The target is a bacterial transcriptional regulator, and the sequence shown may be only one domain of it.

Target sequence: MSEKPIPKPTDSELEILQVLWQHGPSTVRFVNDQLSQKREVGYTTTLKILQLMLDKVLVLREDDSKTHVYRAAVREEETQGLLLDRFVDAAFGGSAMKLVMQALGTRSTSSDELAQIRGLLNEIEQQRRSTSNDSSDEPA

The binder is a nanobody, a single antibody domain that reaches its target mainly through three loops, CDR1 to CDR3.

Starting nanobody: QVQLQESGGGLVQAGGSLRLSCAASGSISPFYINGWYRQAPGKQREFVAISILSLTLYAGSVKGRFTISRDNAKNTVYLQMNSLEPEDTAVYYCNVFTSGELYWGQGTQVTVSA

Backbone model:
């Protein structure tokens, strides 16, 4: 049952998710090493964020007897859709039609570009439907 | 709070290129959602390019000519504009969505002469 809205990641959580999407399941040390390539961040801070993400089910922890390994619990496409939806609200006043019309324009649009746009709209629709039906009855 | 400053605008002949920069300053977290927009005199602002994580999306009128990119180490967003046309003349704005807020730059003028 994956129709629940995904939790909205903070910027720090997105940073970690990108490491996990790119590199796969990772230890706290590895994640911290990746983040430290771009800015100064401590191991303990990275651990605390991962624990919060675990509580929010943005990541899952594999039950390893020796070392905890974290993996993303959300897909990059789902997260892109959520972020796009929020961005459309902020930048386009909630008008996804404005974005679509400008992206399609009057010039040729390739089949790949059309598919990409369609995919993004489907993710937005799915996110909005999940939000609207978050307490709706589901068939047993 | 975040301040954005665009640079790199100016006058260029048709067919030419410009690279716009948008430097973010202030209390900056890493950001992964940003865009470029433009507004010509008497027209509404229109989107030019957006970047959301690894995804980029372009307005149809600029596809193949413009490229958005981001350098998080420098907190800077770029727009490489090639094969410029007089119709690209506008004030160009960047924005960044971070920490639940949308921040806008003040704009930089791009003028493409025939």
């Amino acid at each position: 049952m994956s129709e629940k809205p995904i939790p909205k990641p903070t910027d720090s959580e997105l940073e970690i998710l990108q490491v996990l999407w790119q590199h796969g399941p990772s230890t706290v040390r590895f994640v911290n090493d990746q983040l430290s390539q771009k800015r100064e961040v401590g191991y303990t801070t990275t651990l605390k964020i991962l624990q919060l993400m675990l509580d929010k089910v943005l990541v899952l922890r594999e039950d390893d007897s020796k070392t905890h390994v974290y993996r993303a619990a959300v897909r990059e496409e789902e997260t892109q859709g959520l972020l796009l939806d929020r961005f459309v609200d902020a930048a386009f006043g909630g008008s996804a039609m404005k974005l679509v019309m400008q992206a399609l324009g009057t010039r040729s649009t390739s089949s790949d570009e059309l598919a990409q746009i369609r995919g993004l709209l489907n993710e937005i629709e799915q996110q909005r439907r999940s939000t609207s039906n978050d307490s709706s009855d589901e068939p047993a | 709070q975040v301040q954005l400053q665009e640079s790199g605008g100016g006058l260029v002949q048709a067919g030419g290129s410009l690279r716009l920069s948008c430097a973010a300053s202030g209390s900056i977290s890493p950001f992964y959602i940003n865009g470029w927009y433009r507004q010509a005199p008497g027209k509404q602002r229109e989107f030019v390019a957006i970047s959301i994580l690894s995804l980029t999306l372009y307005a149809g009128s600029v596809k193949g000519r413009f490229t958005i990119s981001r350098d998080n180490a420098k907190n800077t967003v770029y727009l490489q504009m090639n094969s410029l046309e007089p119709e690209d003349t506008a004030v160009y704005y960047c924005n960044v969505f971070t920490s639940g807020e949308l921040y806008w730059g003040q704009g930089t003028q791009v003028t493409v002469s025939a």

Residues are numbered sequentially along each chain as shown, not by an antibody scheme. Every structure here is a computed model, and every change in binding is read from the model's own confidence in the interface, not from an experiment.

In the starting model the nanobody lies across a largely helical face of the target. CDR1 sits near target Asp11, Glu15 and Gln18, with Ile33 reaching Leu83 and Phe87. CDR2 supplies Ile50, Ile52 and Leu53, which cover a greasy patch including target Trp21, Leu83, Leu84 and Phe87, while Ser54 hydrogen-bonds to Glu76 and Gln80. In CDR3, Phe97 and Leu102 rest against Phe87 and Ala90, and Thr98 hydrogen-bonds to Asp11. From the framework, Phe47 meets Phe92 and Leu99, and Lys63 forms a salt bridge with Glu113.

The first candidate carries Ser54→Leu in CDR2, at the serine that hydrogen-bonds to target Glu76 and Gln80. Predicted affinity decreases sharply, and the model no longer places the complex with confidence. Leucine cannot form hydrogen bonds through its side chain, so the loss of that polar pairing is a likely reason. The starting design stays in place.

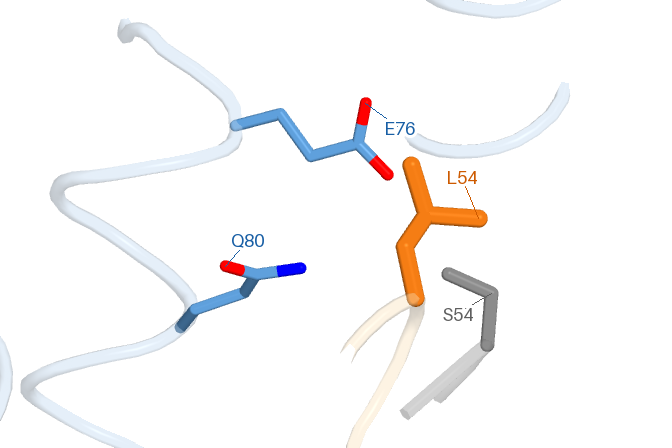
Ser54→Leu beside target Glu76 and Gln80, with the old side chain gray, the new one orange and the target's residues blue. These views use one predicted model apiece and draw its polar contacts as dashes; the text follows the consensus of the predictions, so the two can differ.

The next edit is Ser29→Val in CDR1, where the serine rests against target Asp11. Here predicted affinity increases, and Val29 is carried forward. The valine still rests against Asp11, so the contacts do not explain the gain.

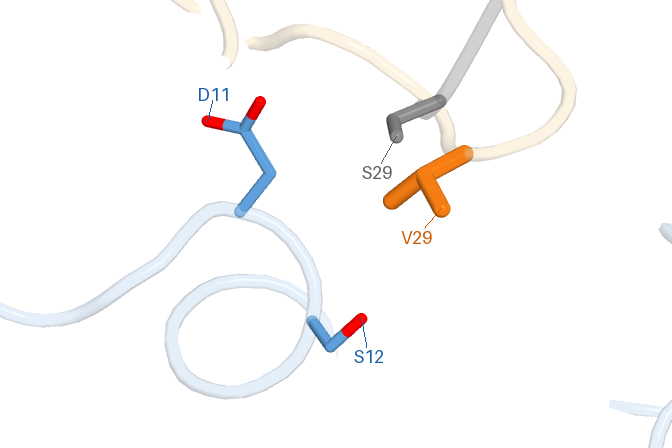
Ser29→Val near target Asp11 and Ser12.

Three edits then come together: Tyr32→Glu + Leu53→His + Leu102→Trp. In the best design so far, Tyr32 touches target Glu15 and Gln18, Leu53 fills a pocket lined by Leu14, Trp21 and Leu83 among others, and Leu102 lies on Phe87, Ala90 and Ala91. The outcome is a large decrease in predicted affinity, with no reliable placement from which to read new contacts. Glu32 would bring negative charge close to Asp11 and Glu15, which may contribute, but the three edits cannot be separated. None is kept.

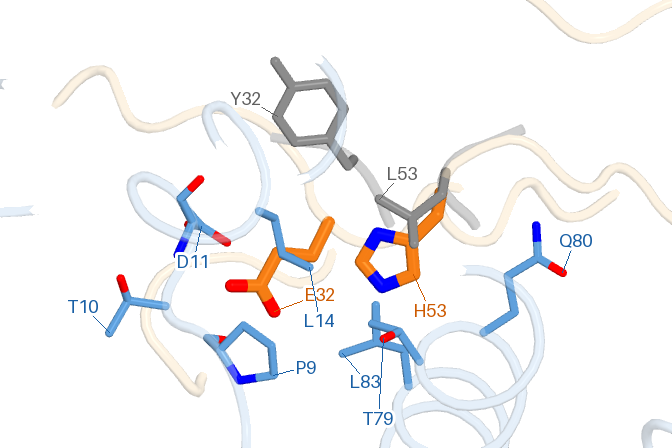
Leu53→His and Tyr32→Glu, laid onto the earlier design's pose, near target Asp11, Leu14, Gln80 and Leu83.

Leu57→Asp changes a CDR2 leucine that only grazes target Leu99. Light as that contact is, predicted affinity falls steeply, and the binding position becomes uncertain. A charged side chain probably suits these nonpolar surroundings poorly. Leu57 remains.

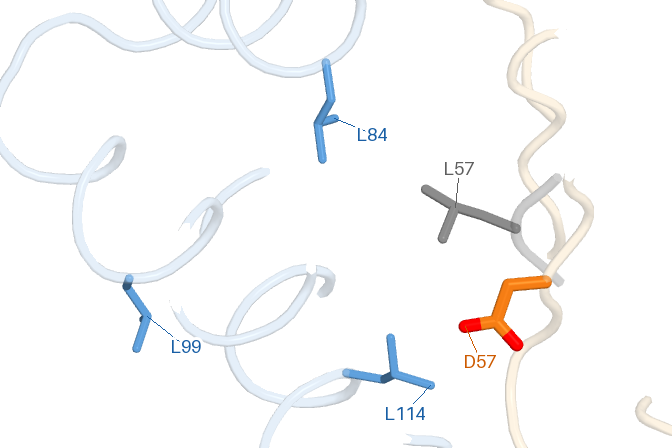
Leu57→Asp near target Leu84, Leu99 and Leu114.

Tyr32→His is now made alone, replacing the tyrosine that touches target Glu15 and Gln18. Predicted affinity stays about the same, so the edit is not adopted. The histidine side chain hydrogen-bonds to the backbone of Asp11 and to Gln18, and it also touches Leu14 and Glu15. These new polar contacts perhaps only make up for the lost bulk of tyrosine.

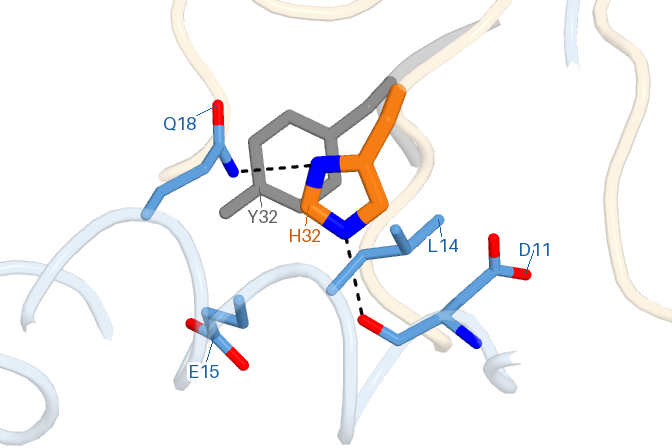
Tyr32→His among target Asp11, Leu14, Glu15 and Gln18.

The following candidate combines Ile52→Tyr + Leu55→His + Tyr58→Thr, all in CDR2. Ile52 lies on target Leu83 and Leu84, Leu55 on Gln80 and Leu120, and Tyr58 makes only slight contact with Ala103. Predicted affinity decreases greatly, and no dependable set of new contacts emerges. Tyrosine may be too large for the place Ile52 occupies, though any of the three edits could be responsible. The best design so far is unchanged.

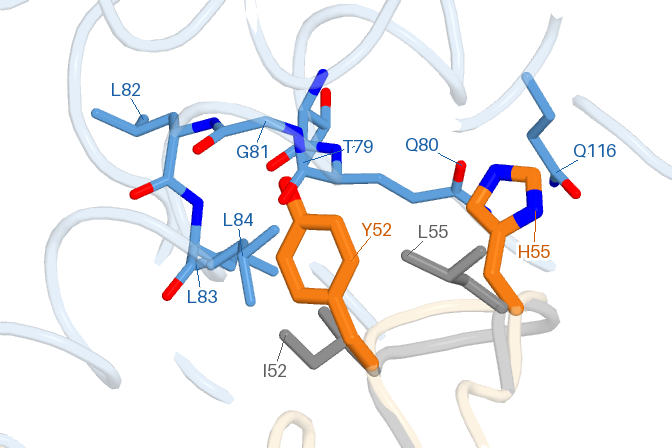
Ile52→Tyr and Leu55→His, laid onto the earlier design's pose, near target Gln80, Leu83, Leu84 and Gln116.

Position 57 returns with Leu57→Thr, again replacing the leucine that brushes target Leu99. Even this uncharged side chain brings a large decrease in predicted affinity, and the model loses its confident placement. Threonine is smaller and more polar than leucine, which fits the idea that this spot prefers a greasy side chain. Leucine is retained.

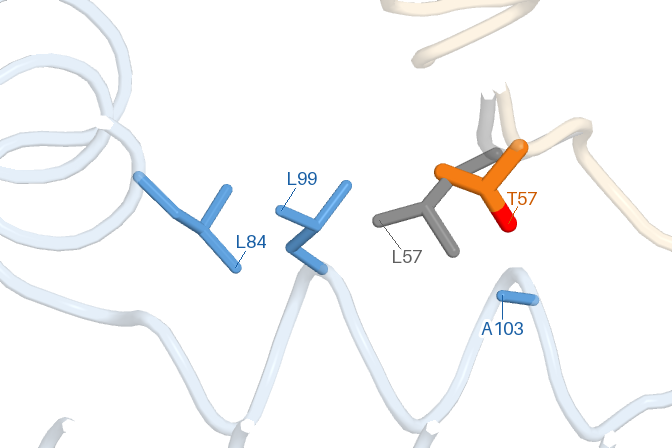
Leu57→Thr, laid onto the earlier design's pose, near target Leu84, Leu99 and Ala103.

Val29→Asn + Tyr32→Ile + Asn34→Asp places three edits in CDR1. Val29 rests against target Asp11, Tyr32 against Glu15 and Gln18, and Asn34 lightly against Phe87. Predicted affinity drops by a wide margin, and the new side chains cannot be located reliably. Isoleucine gives up the polar group that both tyrosine and histidine offer at position 32, a possible factor that this combination cannot isolate. All three edits are dropped.

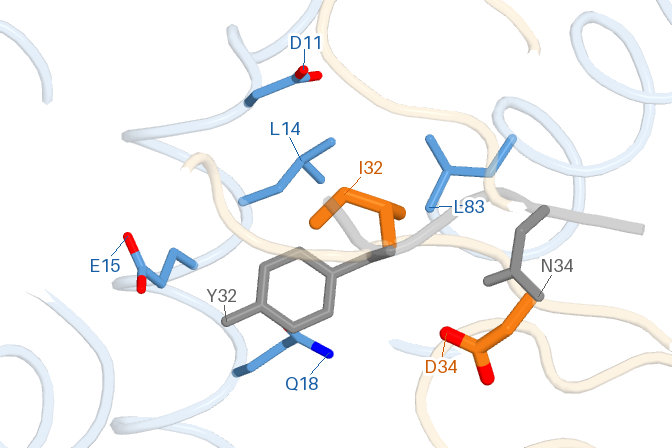
Tyr32→Ile and Asn34→Asp near target Asp11, Glu15, Gln18 and Leu83.

Pro30→Gly removes the CDR1 proline that touches target Glu15 and Arg39. There is essentially no change in predicted affinity, and proline stays. Glycine makes no lasting contact with the target, which suggests that the proline's contacts add little.

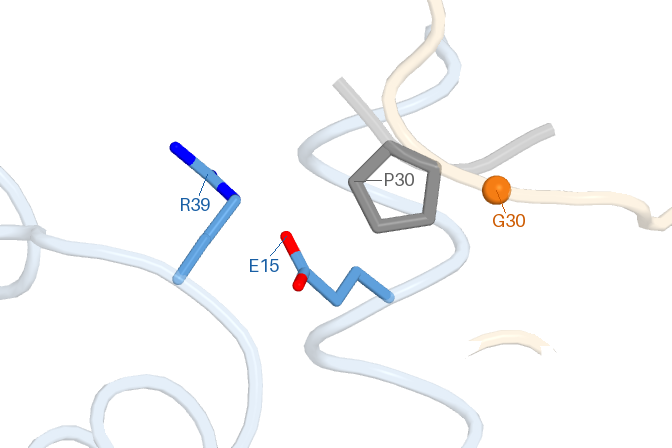
Pro30→Gly near target Glu15 and Arg39.

Next comes Pro30→Asn + Ser54→Ile + Leu57→Phe. The old residues are the proline near target Glu15 and Arg39, the serine hydrogen-bonded to Glu76 and Gln80, and the leucine at the edge of Leu99. Predicted affinity is again much lower, without a trustworthy pose. Isoleucine, like the leucine tried earlier at position 54, cannot keep the serine's hydrogen bonds, so it is a plausible contributor, but the effect of Phe57 remains unknown. Nothing is carried forward.

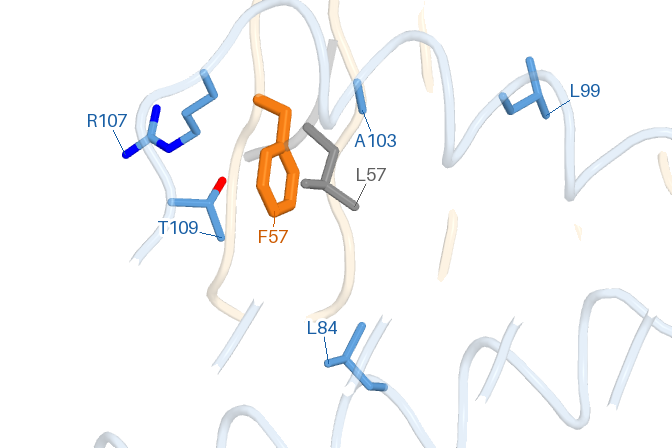
Leu57→Phe near target Leu84, Leu99, Ala103 and Arg107.

Asn34→Arg + Leu55→Arg + Ser99→Thr spans all three loops. Asn34 lightly meets target Phe87, Leu55 lies on Gln80 and Leu120, and Ser99 only skims Asp11. This candidate also shows a large decrease in predicted affinity, and its interface is left unresolved. Two bulky, charged arginines may be hard to accommodate, but the edits were not tested apart. The best design so far stands.

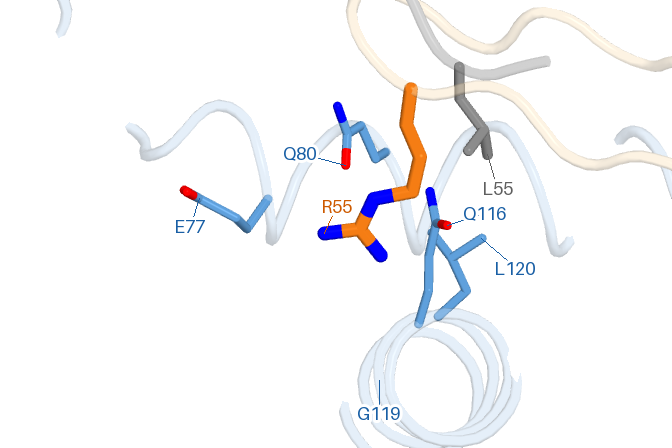
Leu55→Arg near target Glu77, Gln80, Gln116 and Leu120.

Gly35→Arg acts on a CDR1 glycine that sits close to target Phe87. Predicted affinity decreases severely, and confidence in the pose disappears. Glycine has no side chain, so a long, charged one probably does not fit here. Gly35 is kept.

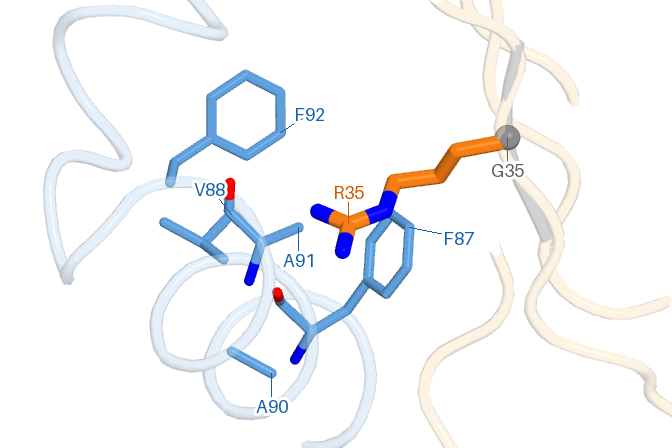
Gly35→Arg, laid onto the earlier design's pose, near target Phe87, Ala90, Ala91 and Phe92.

The next candidate joins Ile33→Val + Leu57→Ile + Phe97→Leu. Ile33 contacts target Leu83 and Phe87, Leu57 just reaches Leu99, and Phe97 covers Phe87 and Ala90. Predicted affinity increases, and all three edits enter the best design so far. Val33 keeps both of its contacts, Ile57 lightly touches Leu84, Ala103 and Leu120, and Leu97 now meets Arg86 and Phe87. Pro30 loses its firm contacts with Glu15 and Arg39. Slimmer side chains may settle better around Phe87, but the gain cannot be assigned to any one edit.

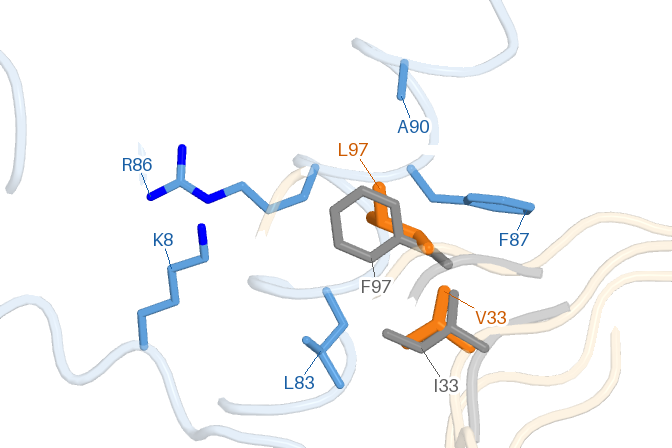
Phe97→Leu and Ile33→Val near target Leu83, Arg86, Phe87 and Ala90.

Leu53→Phe then tests the CDR2 leucine surrounded by target Leu14, Gln18, Trp21, Thr79, Gln80 and Leu83. The result is a large decrease in predicted affinity. Phe53 still touches Leu14, Gln18, Trp21 and Leu83 but loses Thr79 and Gln80, and neighboring Leu55 also leaves Gln80. The larger aromatic ring probably fits this pocket less well than leucine, which is restored.

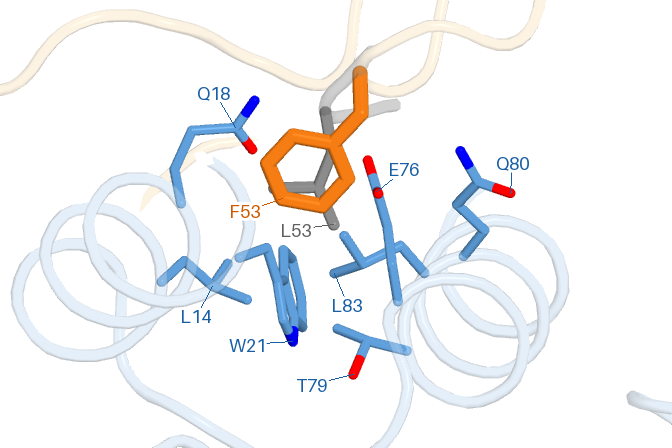
Leu53→Phe among target Leu14, Trp21, Thr79, Gln80 and Leu83.

Pro30→Ser + Phe31→Ile + Tyr32→His rewrites the tip of CDR1. Before the edits, Pro30 and Phe31 make only faint contacts, both reaching target Asp11, while Tyr32 touches Leu14, Glu15 and Gln18. Predicted affinity increases, and all three edits are carried forward. Ser30 rests against Glu15, Ile31 has no lasting contact, and the His32 side chain hydrogen-bonds to the Asp11 backbone and to Gln18. Nearby, Val29 moves from Asp11 to Arg39, and Ile50 gains Leu99. Since histidine alone changed little in an earlier background, the gain may depend on the other edits or on the combination.

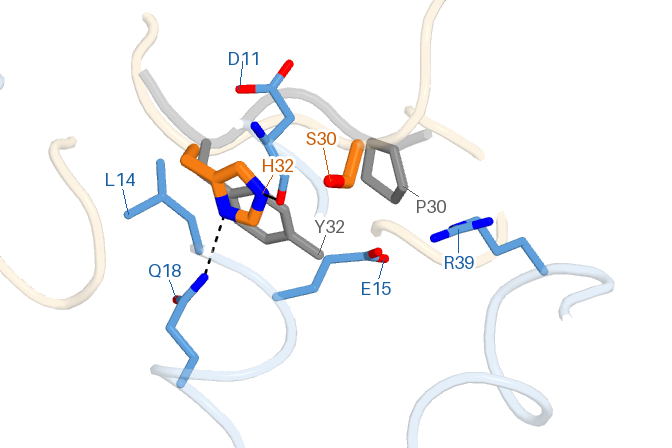
Tyr32→His and Pro30→Ser near target Asp11, Leu14, Glu15, Gln18 and Arg39.

The last candidate carries Ser54→Lys + Asn95→Trp + Gly100→Gln. Ser54 hydrogen-bonds to target Glu76 and Gln80, Asn95 lies on Phe87, and Gly100 only glances against Arg86. Predicted affinity decreases, and the edits are set aside. Lys54 touches Glu76 but shows neither hydrogen bond, Trp95 stays on Phe87, and Gln100 finds no steady partner. The whole pose also shifts, with Val33 leaving Phe87 and Phe47 leaving Phe92. Large side chains at 95 and 100 may disturb the fit, but the cause is not isolated.

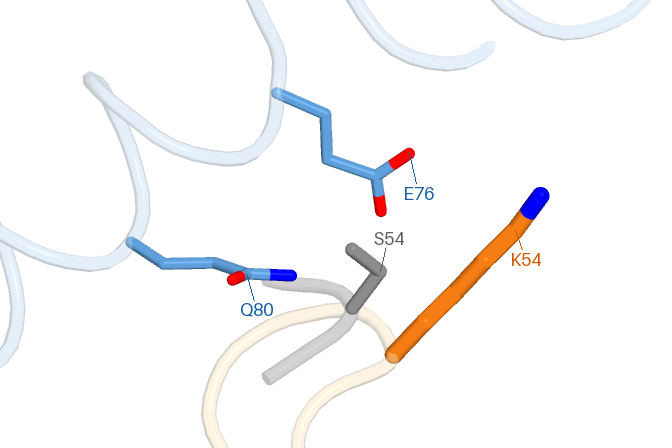
Ser54→Lys near target Glu76 and Gln80.

The best design overall is therefore the one carrying Ser29→Val, Pro30→Ser, Phe31→Ile, Tyr32→His, Ile33→Val, Leu57→Ile and Phe97→Leu. Its predicted affinity is far higher than that of the starting design, though the modelled interface is only moderately confident.

Final nanobody: QVQLQESGGGLVQAGGSLRLSCAASGSIVSIHVNGWYRQAPGKQREFVAISILSLTIYAGSVKGRFTISRDNAKNTVYLQMNSLEPEDTAVYYCNVLTSGELYWGQGTQVTVSA

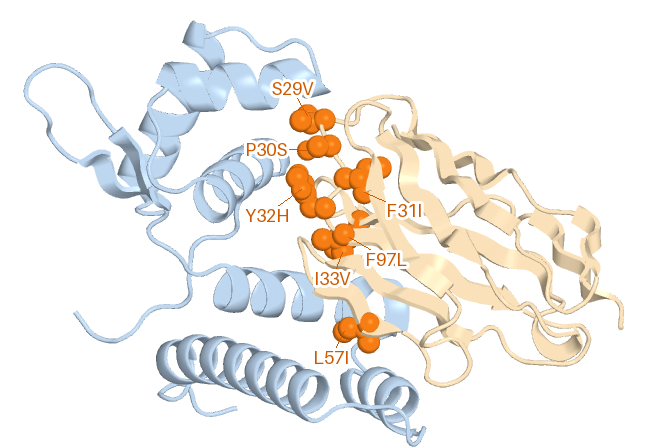
The whole final complex, with the target pale blue, the binder pale orange and the side chains that differ from the start shown as orange spheres.

For this target, the predictions favor a greasy center with polar contacts around it. Binder positions 33, 50, 52 and 53 carry aliphatic side chains against target Trp21, Leu83, Leu84 and Phe87. Leucine is the clear preference over phenylalanine at 53, and valine serves well at 33. Position 57 favors leucine or isoleucine over aspartate or threonine, even though its contacts are light. In CDR3, leucines at 97 and 102 suit the surface around Phe87, although the benefit of Leu97 was seen only alongside other edits.

Serine at 54 is best kept for its hydrogen bonds to Glu76 and Gln80: leucine alone is strongly disfavored, and isoleucine and lysine appear only in combinations that lose predicted affinity. Position 32 accepts tyrosine or histidine, while glutamate and isoleucine remain doubtful because they came with other edits. Position 30 is tolerant, valine is favored over serine at 29, and Gly35 should not become arginine. Thr98 with Asp11, Lys63 with Glu113, and Phe47 with Phe92 and Leu99 were never edited, but their contacts make them sensible to preserve. Above all, the predictions advise against putting charge or extra bulk into the tightly filled center.